A binder for this site on the HTH arsR-type domain-containing protein has to cover a chemically mixed surface, where aliphatic and aromatic side chains lie among hydroxyls, charges and exposed backbone. Burying the nonpolar groups is generally favorable, but each polar group that loses its water needs a new partner. The binder here is a nanobody (VHH). Every structure and outcome that follows comes from prediction, and nothing about binding has been measured.

Target sequence: MSKSEAGLKLLPVIEQGCCAPLAAEPLSSEQSVDLAKAFKALGDPVRLRLLSLITSAQGESCVCDLTAAFDLTGPTISHHLKVLREAGLVGSERRGTWVYYWPRTETLSQLSGLLSAPGLVPGS

Starting nanobody: QLQLVESGGGLVQAGGSMRLSCAASRNSDDYAVGWHRQAPGKQRELVAKILASRTYYADSVKGRFTISRDNTKNTVYLQMNSLKVEDTAVYYCAAYNFTTDEEYWGQGTQVTVSS

Predicted structure:
Amino acid sequence: MSKSEAGLKLLPVIEQGCCAPLAAEPLSSEQSVDLAKAFKALGDPVRLRLLSLITSAQGESCVCDLTAAFDLTGPTISHHLKVLREAGLVGSERRGTWVYYWPRTETLSQLSGLLSAPGLVPGS
Amino acid sequence: QLQLVESGGGLVQAGGSMRLSCAASRNSDDYAVGWHRQAPGKQRELVAKILASRTYYADSVKGRFTISRDNTKNTVYLQMNSLKVEDTAVYYCAAYNFTTDEEYWGQGTQVTVSS
């Protein structure tokens, strides 16, 4: 881990491709640390709902629309969005007055693939 | 720094109306502005908020309170109608900027609703 670990992306392997499904091979110790950060970011009802709003928006979400959906203060919403962004689950950009958010689909796709179990899942 | 000054509080009879004002010392268009209230012995709660013309209201005030913003006067208003004794509290204005993470609070204004 580098001296800037606190500021590192949680899933640097997204640009390089990640991880076979868990059923295909065990995670390395290093992989499990990085991936656990992404799952920890999802392990909160507010963050999961924020992510669902951002991913379902058919494009980019203005922070103004996101905050209007919750009975929470601005600093609290901002904290949750930061956790999602630092986990690599969303991207963001300030455009003039407002911040806009979008899903990082490569990250979401890799997490989905990691959890797939094609050889272990019986027919539904 | 951003300074916020609340005004318009006071005594009103139940069923009455009152308008609170939150005047900012400079342009605050980039800020989410919220009204909070704290009744004696209770925790402070968010009542209403506005950002970029989007609004949110606590369930307890929906249909009775209206938040609005006049950017030419750097002022946010809370119009309170059909007031109830339960609305008695100190009302605080707060502003938050999602880009800078700056948060500012006013000093509060007392609203007392008598039966």
């Amino acid at each position: 881990m580098s001296k800037s670990e606190a500021g590192l992306k949680l899933l640097p392997v997204i640009e390089q491709g990640c991880c076979a499904p868990l059923a295909a091979e065990p995670l390395s110790s290093e992989q499990s640390v990085d991936l656990a950060k992404a799952f920890k970011a999802l392990g909160d009802p507010v963050r999961l709902r924020l992510l669902s709003l951002i991913t379902s928006a058919q494009g980019e979400s203005c922070v103004c629309d996101l905050t209007a959906a919750f009975d929470l203060t601005g600093p609290t919403i901002s904290h949750h969005l930061k956790v999602l962004r630092e986990a690599g689950l969303v991207g963001s950009e300030r455009r003039g007055t407002w911040v806009y958010y979008w899903p990082r689909t490569e990250t979401l796709s890799q997490l989905s693939g990691l959890l797939s179990a094609p050889g272990l899942v019986p027919g539904s | 720094q951003l300074q916020l000054v609340e005004s318009g509080g006071g005594l009103v009879q139940a069923g009455g109306s009152m308008r609170l004002s939150c005047a900012a010392s400079r342009n605050s268009d980039d800020y989410a502005v919220g009204w909070h209230r704290q009744a004696p012995g209770k925790q402070r709660e968010l009542v209403a908020k506005i950002l970029a013309s989007r609004t949110y209201y606590a369930d307890s005030v929906k249909g009775r309170f209206t938040i609005s913003r006049d950017n030419t006067k750097n002022t946010v208003y809370l119009q309170m109608n059909s007031l109830k004794v339960e609305d008695t509290a100190v009302y605080y204005c707060a502003a938050y900027n999602f880009t800078t993470d700056e948060e500012y609070w006013g000093q509060g204004t007392q609203v007392t609703v008598s039966s």

Residues are numbered sequentially along each chain, not by an antibody scheme. In the starting model, the nanobody's CDR2 meets the target's helix and loop from Val63 to Leu72, along with strand residue Trp98. CDR3 lies mainly against the target helix from Gly74 to Ser78, and CDR1 touches target Thr97. Each variant makes one substitution in the incumbent, the best design so far, and is compared with it.

Y56F, in CDR2, is favored by the calculation. Tyr56 rests against Phe70 and Asp71 in a target loop, and phenylalanine keeps the same neighbors. The ring seems sufficient here, although the unchanged contacts do not explain why removing the hydroxyl helps. The variant becomes the incumbent.

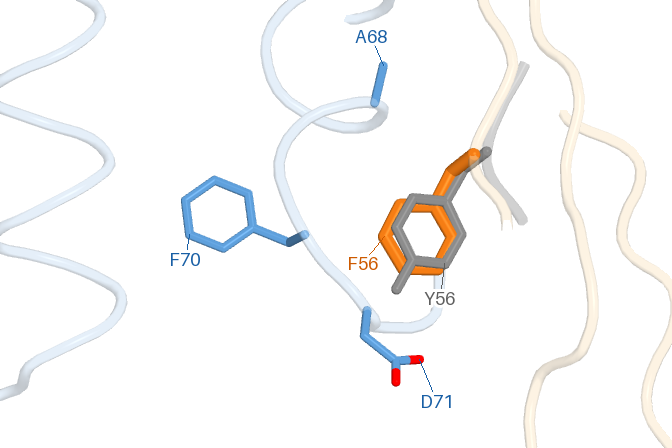
Y56F beside target Ala68, Phe70 and Asp71, with the old side chain in gray, the new one in orange and target residues in blue. Only one of the repeated predictions is pictured each time, with dashes for its possible hydrogen bonds; the text counts only contacts that most of the models share.

With K49W, also in CDR2, the modelled interaction gets much weaker. Lys49 hydrogen-bonds to the backbone of target Thr67, Phe70 and Leu72, and to the Thr67 side chain, where a helix gives way to a loop. The tryptophan variant cannot be placed reliably on the target. A rigid indole probably cannot stand in for a compact ammonium group that donates hydrogen bonds in several directions, and lysine stays.

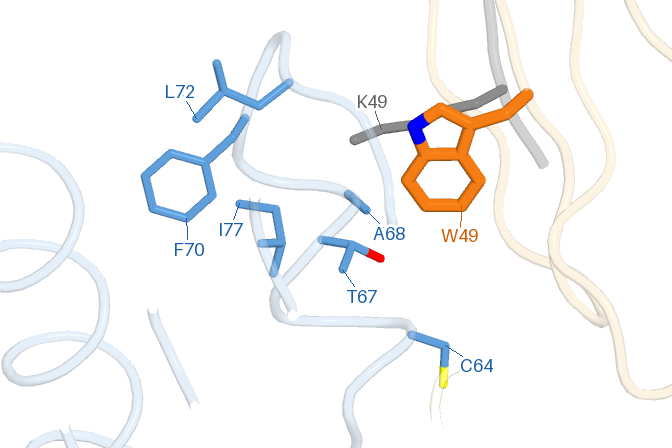
K49W with target Cys64, Thr67, Ala68, Phe70, Leu72 and Ile77.

The CDR1 substitution D29G is predicted to be tolerated, ranking about level with the incumbent. Aspartate and glycine alike only graze target Trp98, so there is apparently little interaction to lose or gain. The substitution is not carried forward.

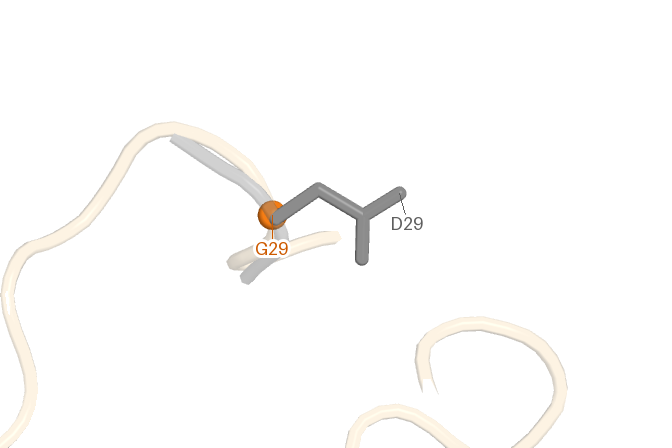
D29G, with no target residue near enough to be drawn.

K49T comes out far behind in the prediction and is set aside. No dependable complex replaces the one in which Lys49 bonds to the target backbone. Threonine can donate a hydrogen bond, but it is short and neutral, which suggests that polarity without lysine's reach and charge is insufficient.

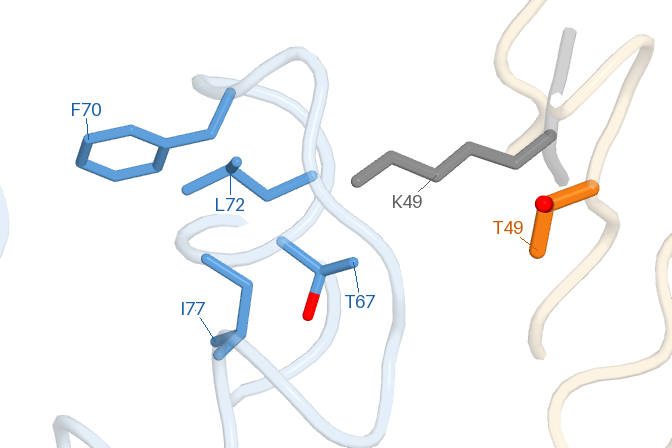
K49T with target Thr67, Phe70, Leu72 and Ile77.

In CDR3, Y96I underperforms severely in silico and is dropped. Tyr96 lies over Gly74, Pro75 and Ser78 at the start of a target helix and hydrogen-bonds to that serine, whereas the isoleucine variant has an uncertain binding mode. Glycine leaves the helix backbone exposed, and a flat ring plausibly covers it and the adjoining proline better than a branched chain does.

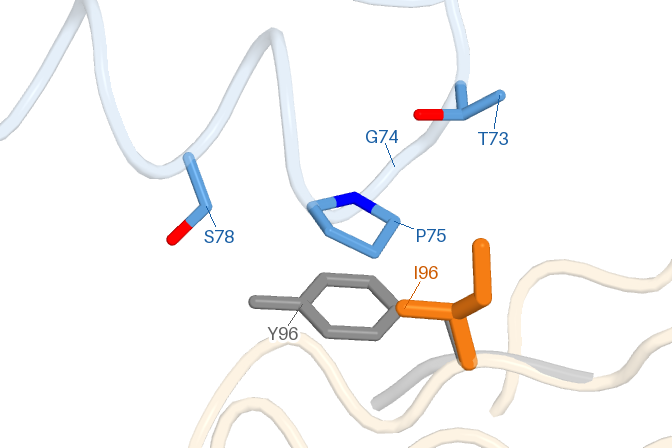
Y96I laid onto the earlier design's pose, with target Thr73, Gly74, Pro75 and Ser78.

F98M, nearby in CDR3, is strongly disfavored by the calculation. The nanobody's Phe98 bridges two target helices, touching Val63 and Thr67 on one and Gly74, Ile77 and Ser78 on the other. With methionine, the model finds no trustworthy arrangement of the partners. This side chain is hydrophobic too, so the ring's breadth and rigidity probably matter, and Phe98 is retained.

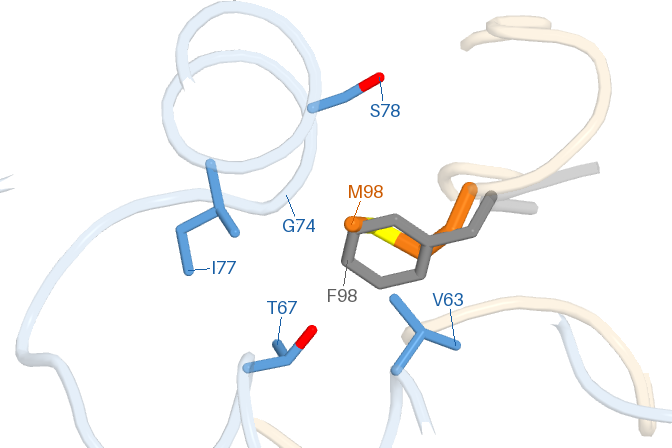
F98M with target Val63, Thr67, Gly74, Ile77 and Ser78.

The charge reversal K49E is predicted to be highly damaging and is not kept. The nanobody's placement becomes unreliable, so no contacts can be assigned to the glutamate. Lysine's backbone partners at target Thr67, Phe70 and Leu72 are presumably carbonyl oxygens, which would repel a carboxylate and receive no hydrogen bond from it.

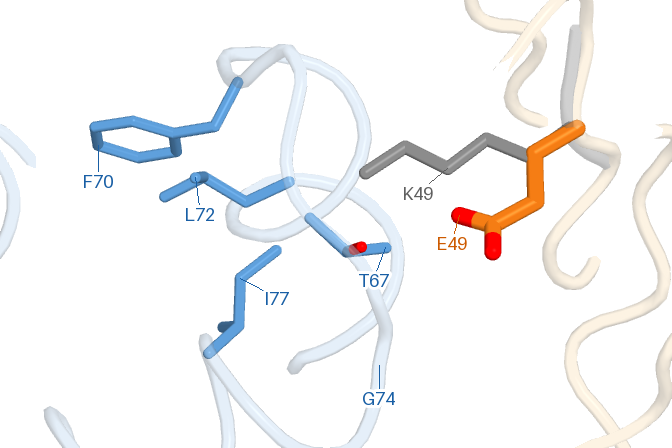
K49E laid onto the earlier design's pose, with target Thr67, Phe70, Leu72, Gly74 and Ile77.

Y96V falls far behind the incumbent in the prediction and is discarded. Tyrosine's packing against target Gly74, Pro75 and Ser78 gives way to an ill-defined complex. Valine branches like isoleucine and is smaller still, so it likely leaves much of this helix surface uncovered.

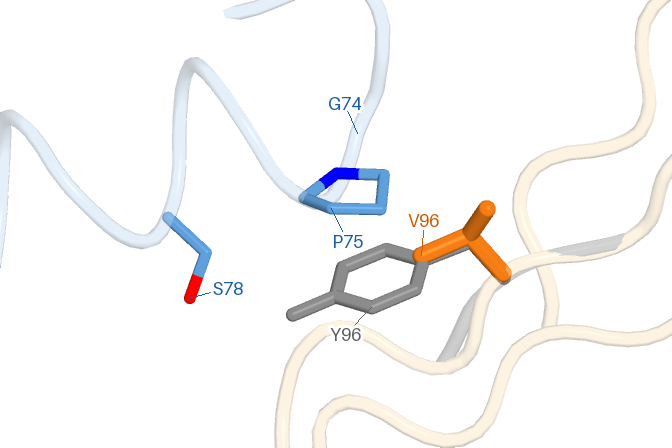
Y96V superimposed on the earlier design's pose, with target Gly74, Pro75 and Ser78.

At the same position, Y96R makes the modelled interaction far weaker, and the incumbent stands. Arginine offers length, a planar tip and donors that could in principle reach target Ser78, yet no credible pose emerges. Its charged, strongly hydrated end may be a poor substitute for an aromatic ring against the target's glycine and proline.

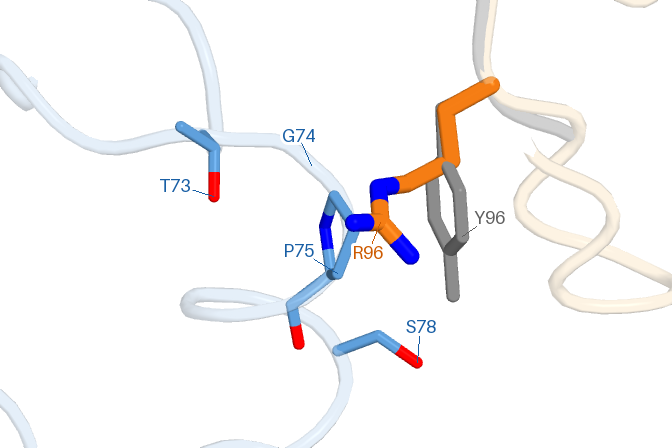
Y96R superimposed on the earlier design's pose, with target Thr73, Gly74, Pro75 and Ser78.

The calculation heavily disfavors K49F, so lysine remains. As with the other replacements here, the bound geometry is unresolved. A phenyl ring has no donor for the target backbone at Thr67, Phe70 and Leu72. Taken together, the aromatic, short polar and acidic variants point to a need for a long, positively charged hydrogen-bond donor.

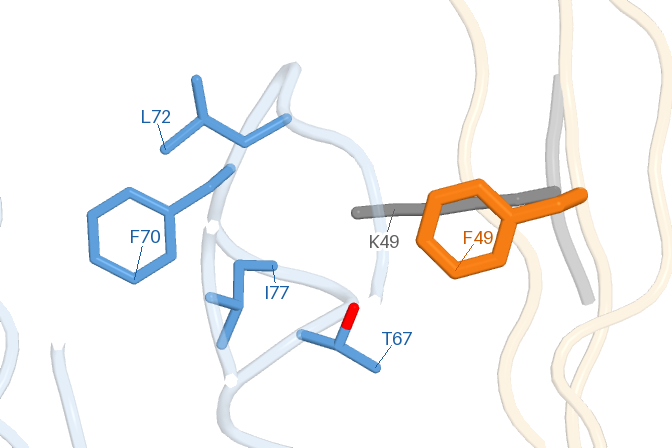
K49F with target Thr67, Phe70, Leu72 and Ile77.

F98V underperforms by a wide margin in silico and is rejected. The packing of the nanobody's Phe98 has no reliable counterpart in the new model. Valine is nonpolar but probably too short to stretch from target Val63 and Thr67 across to Ile77 and Ser78.

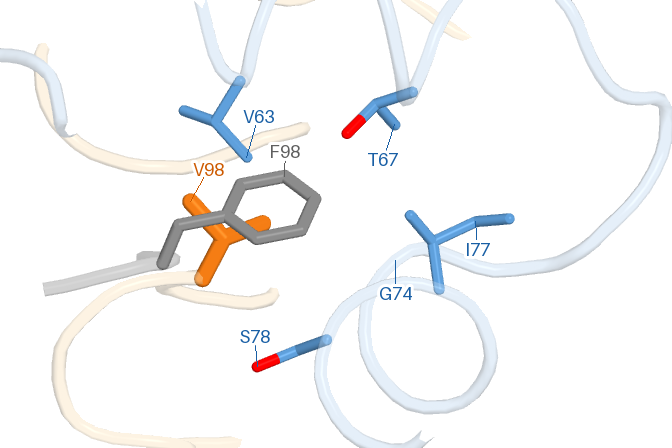
F98V with target Val63, Thr67, Gly74, Ile77 and Ser78.

A52V, in CDR2, comes out behind in the prediction, though less drastically. Ala52 sits against target Cys64 and Trp98, while valine keeps only the tryptophan contact. Elsewhere, the nanobody's framework residue Leu46 loses touch with target Asp71. Losing contacts on adding bulk suggests a tight spot, where extra methyl groups nudge the nanobody out of position. Alanine is kept.

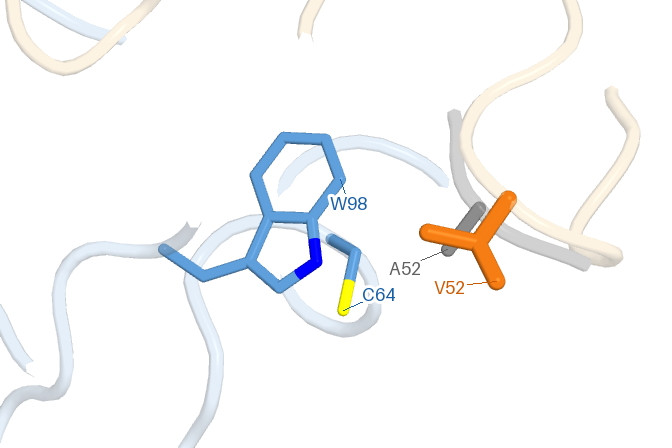
A52V with target Cys64 and Trp98.

Y96F outperforms the incumbent in silico. Phenylalanine gives up the hydrogen bond to target Ser78 but preserves the packing against Gly74, Pro75 and Ser78. Set beside the isoleucine, valine and arginine variants, this implies that the ring is the useful part of tyrosine. The hydroxyl's bond may not repay the cost of shedding water, especially as the nanobody's Asp101 also bonds to that serine. Y96F joins Y56F in the incumbent.

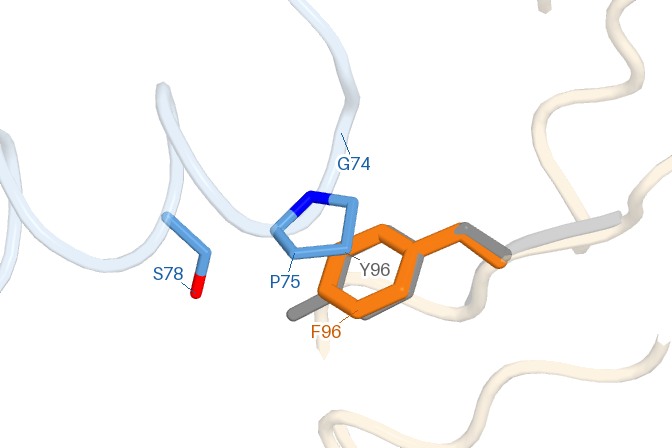
Y96F with target Gly74, Pro75 and Ser78.

A32E, in CDR1, is predicted to be advantageous. Ala32 has no consistent contact with the target, whereas glutamate lies against target Thr67 and hydrogen-bonds both to it and to the backbone of Gly74. The longer side chain appears to span an unused gap, and its carboxylate should suit the start of a helix, where backbone NH groups lack helical partners. The substitution is carried forward with Y56F and Y96F.

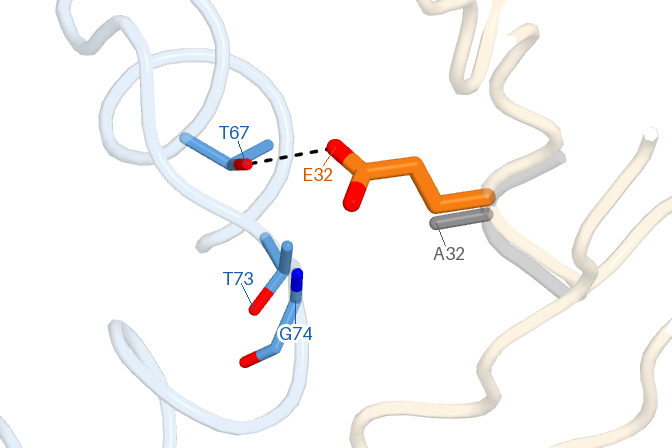
A32E with target Thr67, Thr73 and Gly74.

With F98T, the modelled interaction weakens sharply, and the incumbent is unchanged. Threonine touches only target Val63, giving up the ring's contacts with Thr67, Gly74, Ile77 and Ser78. The nanobody's Thr99 gains a contact with target Val99, but its Glu32 no longer packs against target Thr67, its Lys49 loses the bond to that threonine's side chain, and its Leu46 leaves target Asp71. The ring therefore seems to help seat the surrounding interface as well.

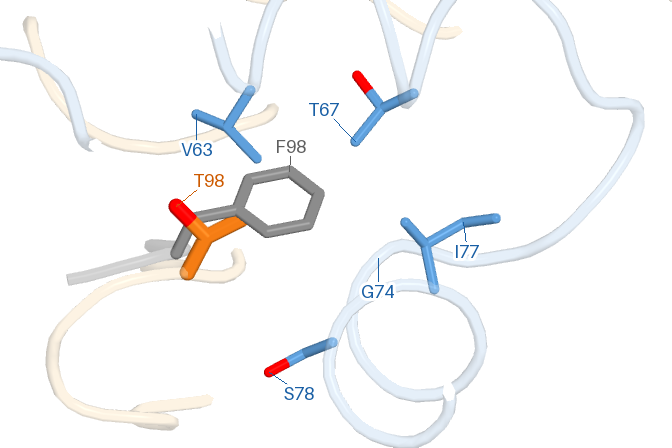
F98T with target Val63, Thr67, Gly74, Ile77 and Ser78.

F96L is strongly disfavored by the calculation and is not adopted. Phe96 covers target Gly74, Pro75 and Ser78, but the leucine variant yields no convincing bound structure. Since leucine is also nonpolar, the result supports a preference for a flat aromatic face over hydrophobicity alone.

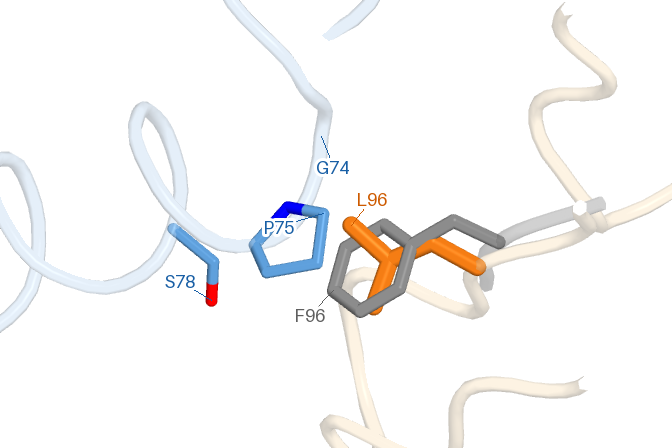
F96L with target Gly74, Pro75 and Ser78.

The best design overall combines A32E, Y56F and Y96F. It comes out far ahead of the starting nanobody in the prediction, and its interface is modelled with confidence.

Final nanobody: QLQLVESGGGLVQAGGSMRLSCAASRNSDDYEVGWHRQAPGKQRELVAKILASRTFYADSVKGRFTISRDNTKNTVYLQMNSLKVEDTAVYYCAAFNFTTDEEYWGQGTQVTVSS

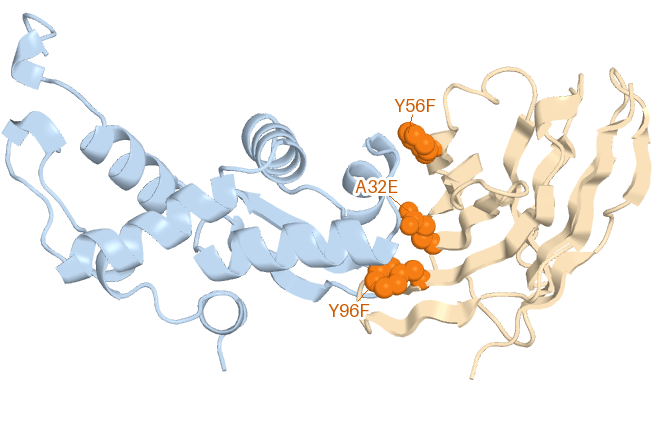
The whole final complex, with the target in pale blue, the nanobody in pale orange and the side chains that differ from the start as orange spheres.

Against this target, the predictions favor a binder built around Lys49, Phe96 and Phe98. The lysine donates hydrogen bonds where one target helix ends, Phe96 covers the start of the next, and Phe98 bridges the two. They also favor glutamate at binder position 32, reaching target Thr67 and the Gly74 backbone, and a small alanine at 52 against target Cys64 and Trp98. Phenylalanine is preferred to tyrosine at both 56 and 96. Binder Leu51, the salt bridge from Arg54 to target Asp65 and the hydrogen bond from Asp101 to target Ser78 also feature in the modelled interface, although no variant tests them. The changes to avoid, by these predictions, are trading Lys49 for an aromatic, short or acidic residue, adding branched bulk at 52, and giving up the aromatic ring at 96 or 98, even for another hydrophobic side chain.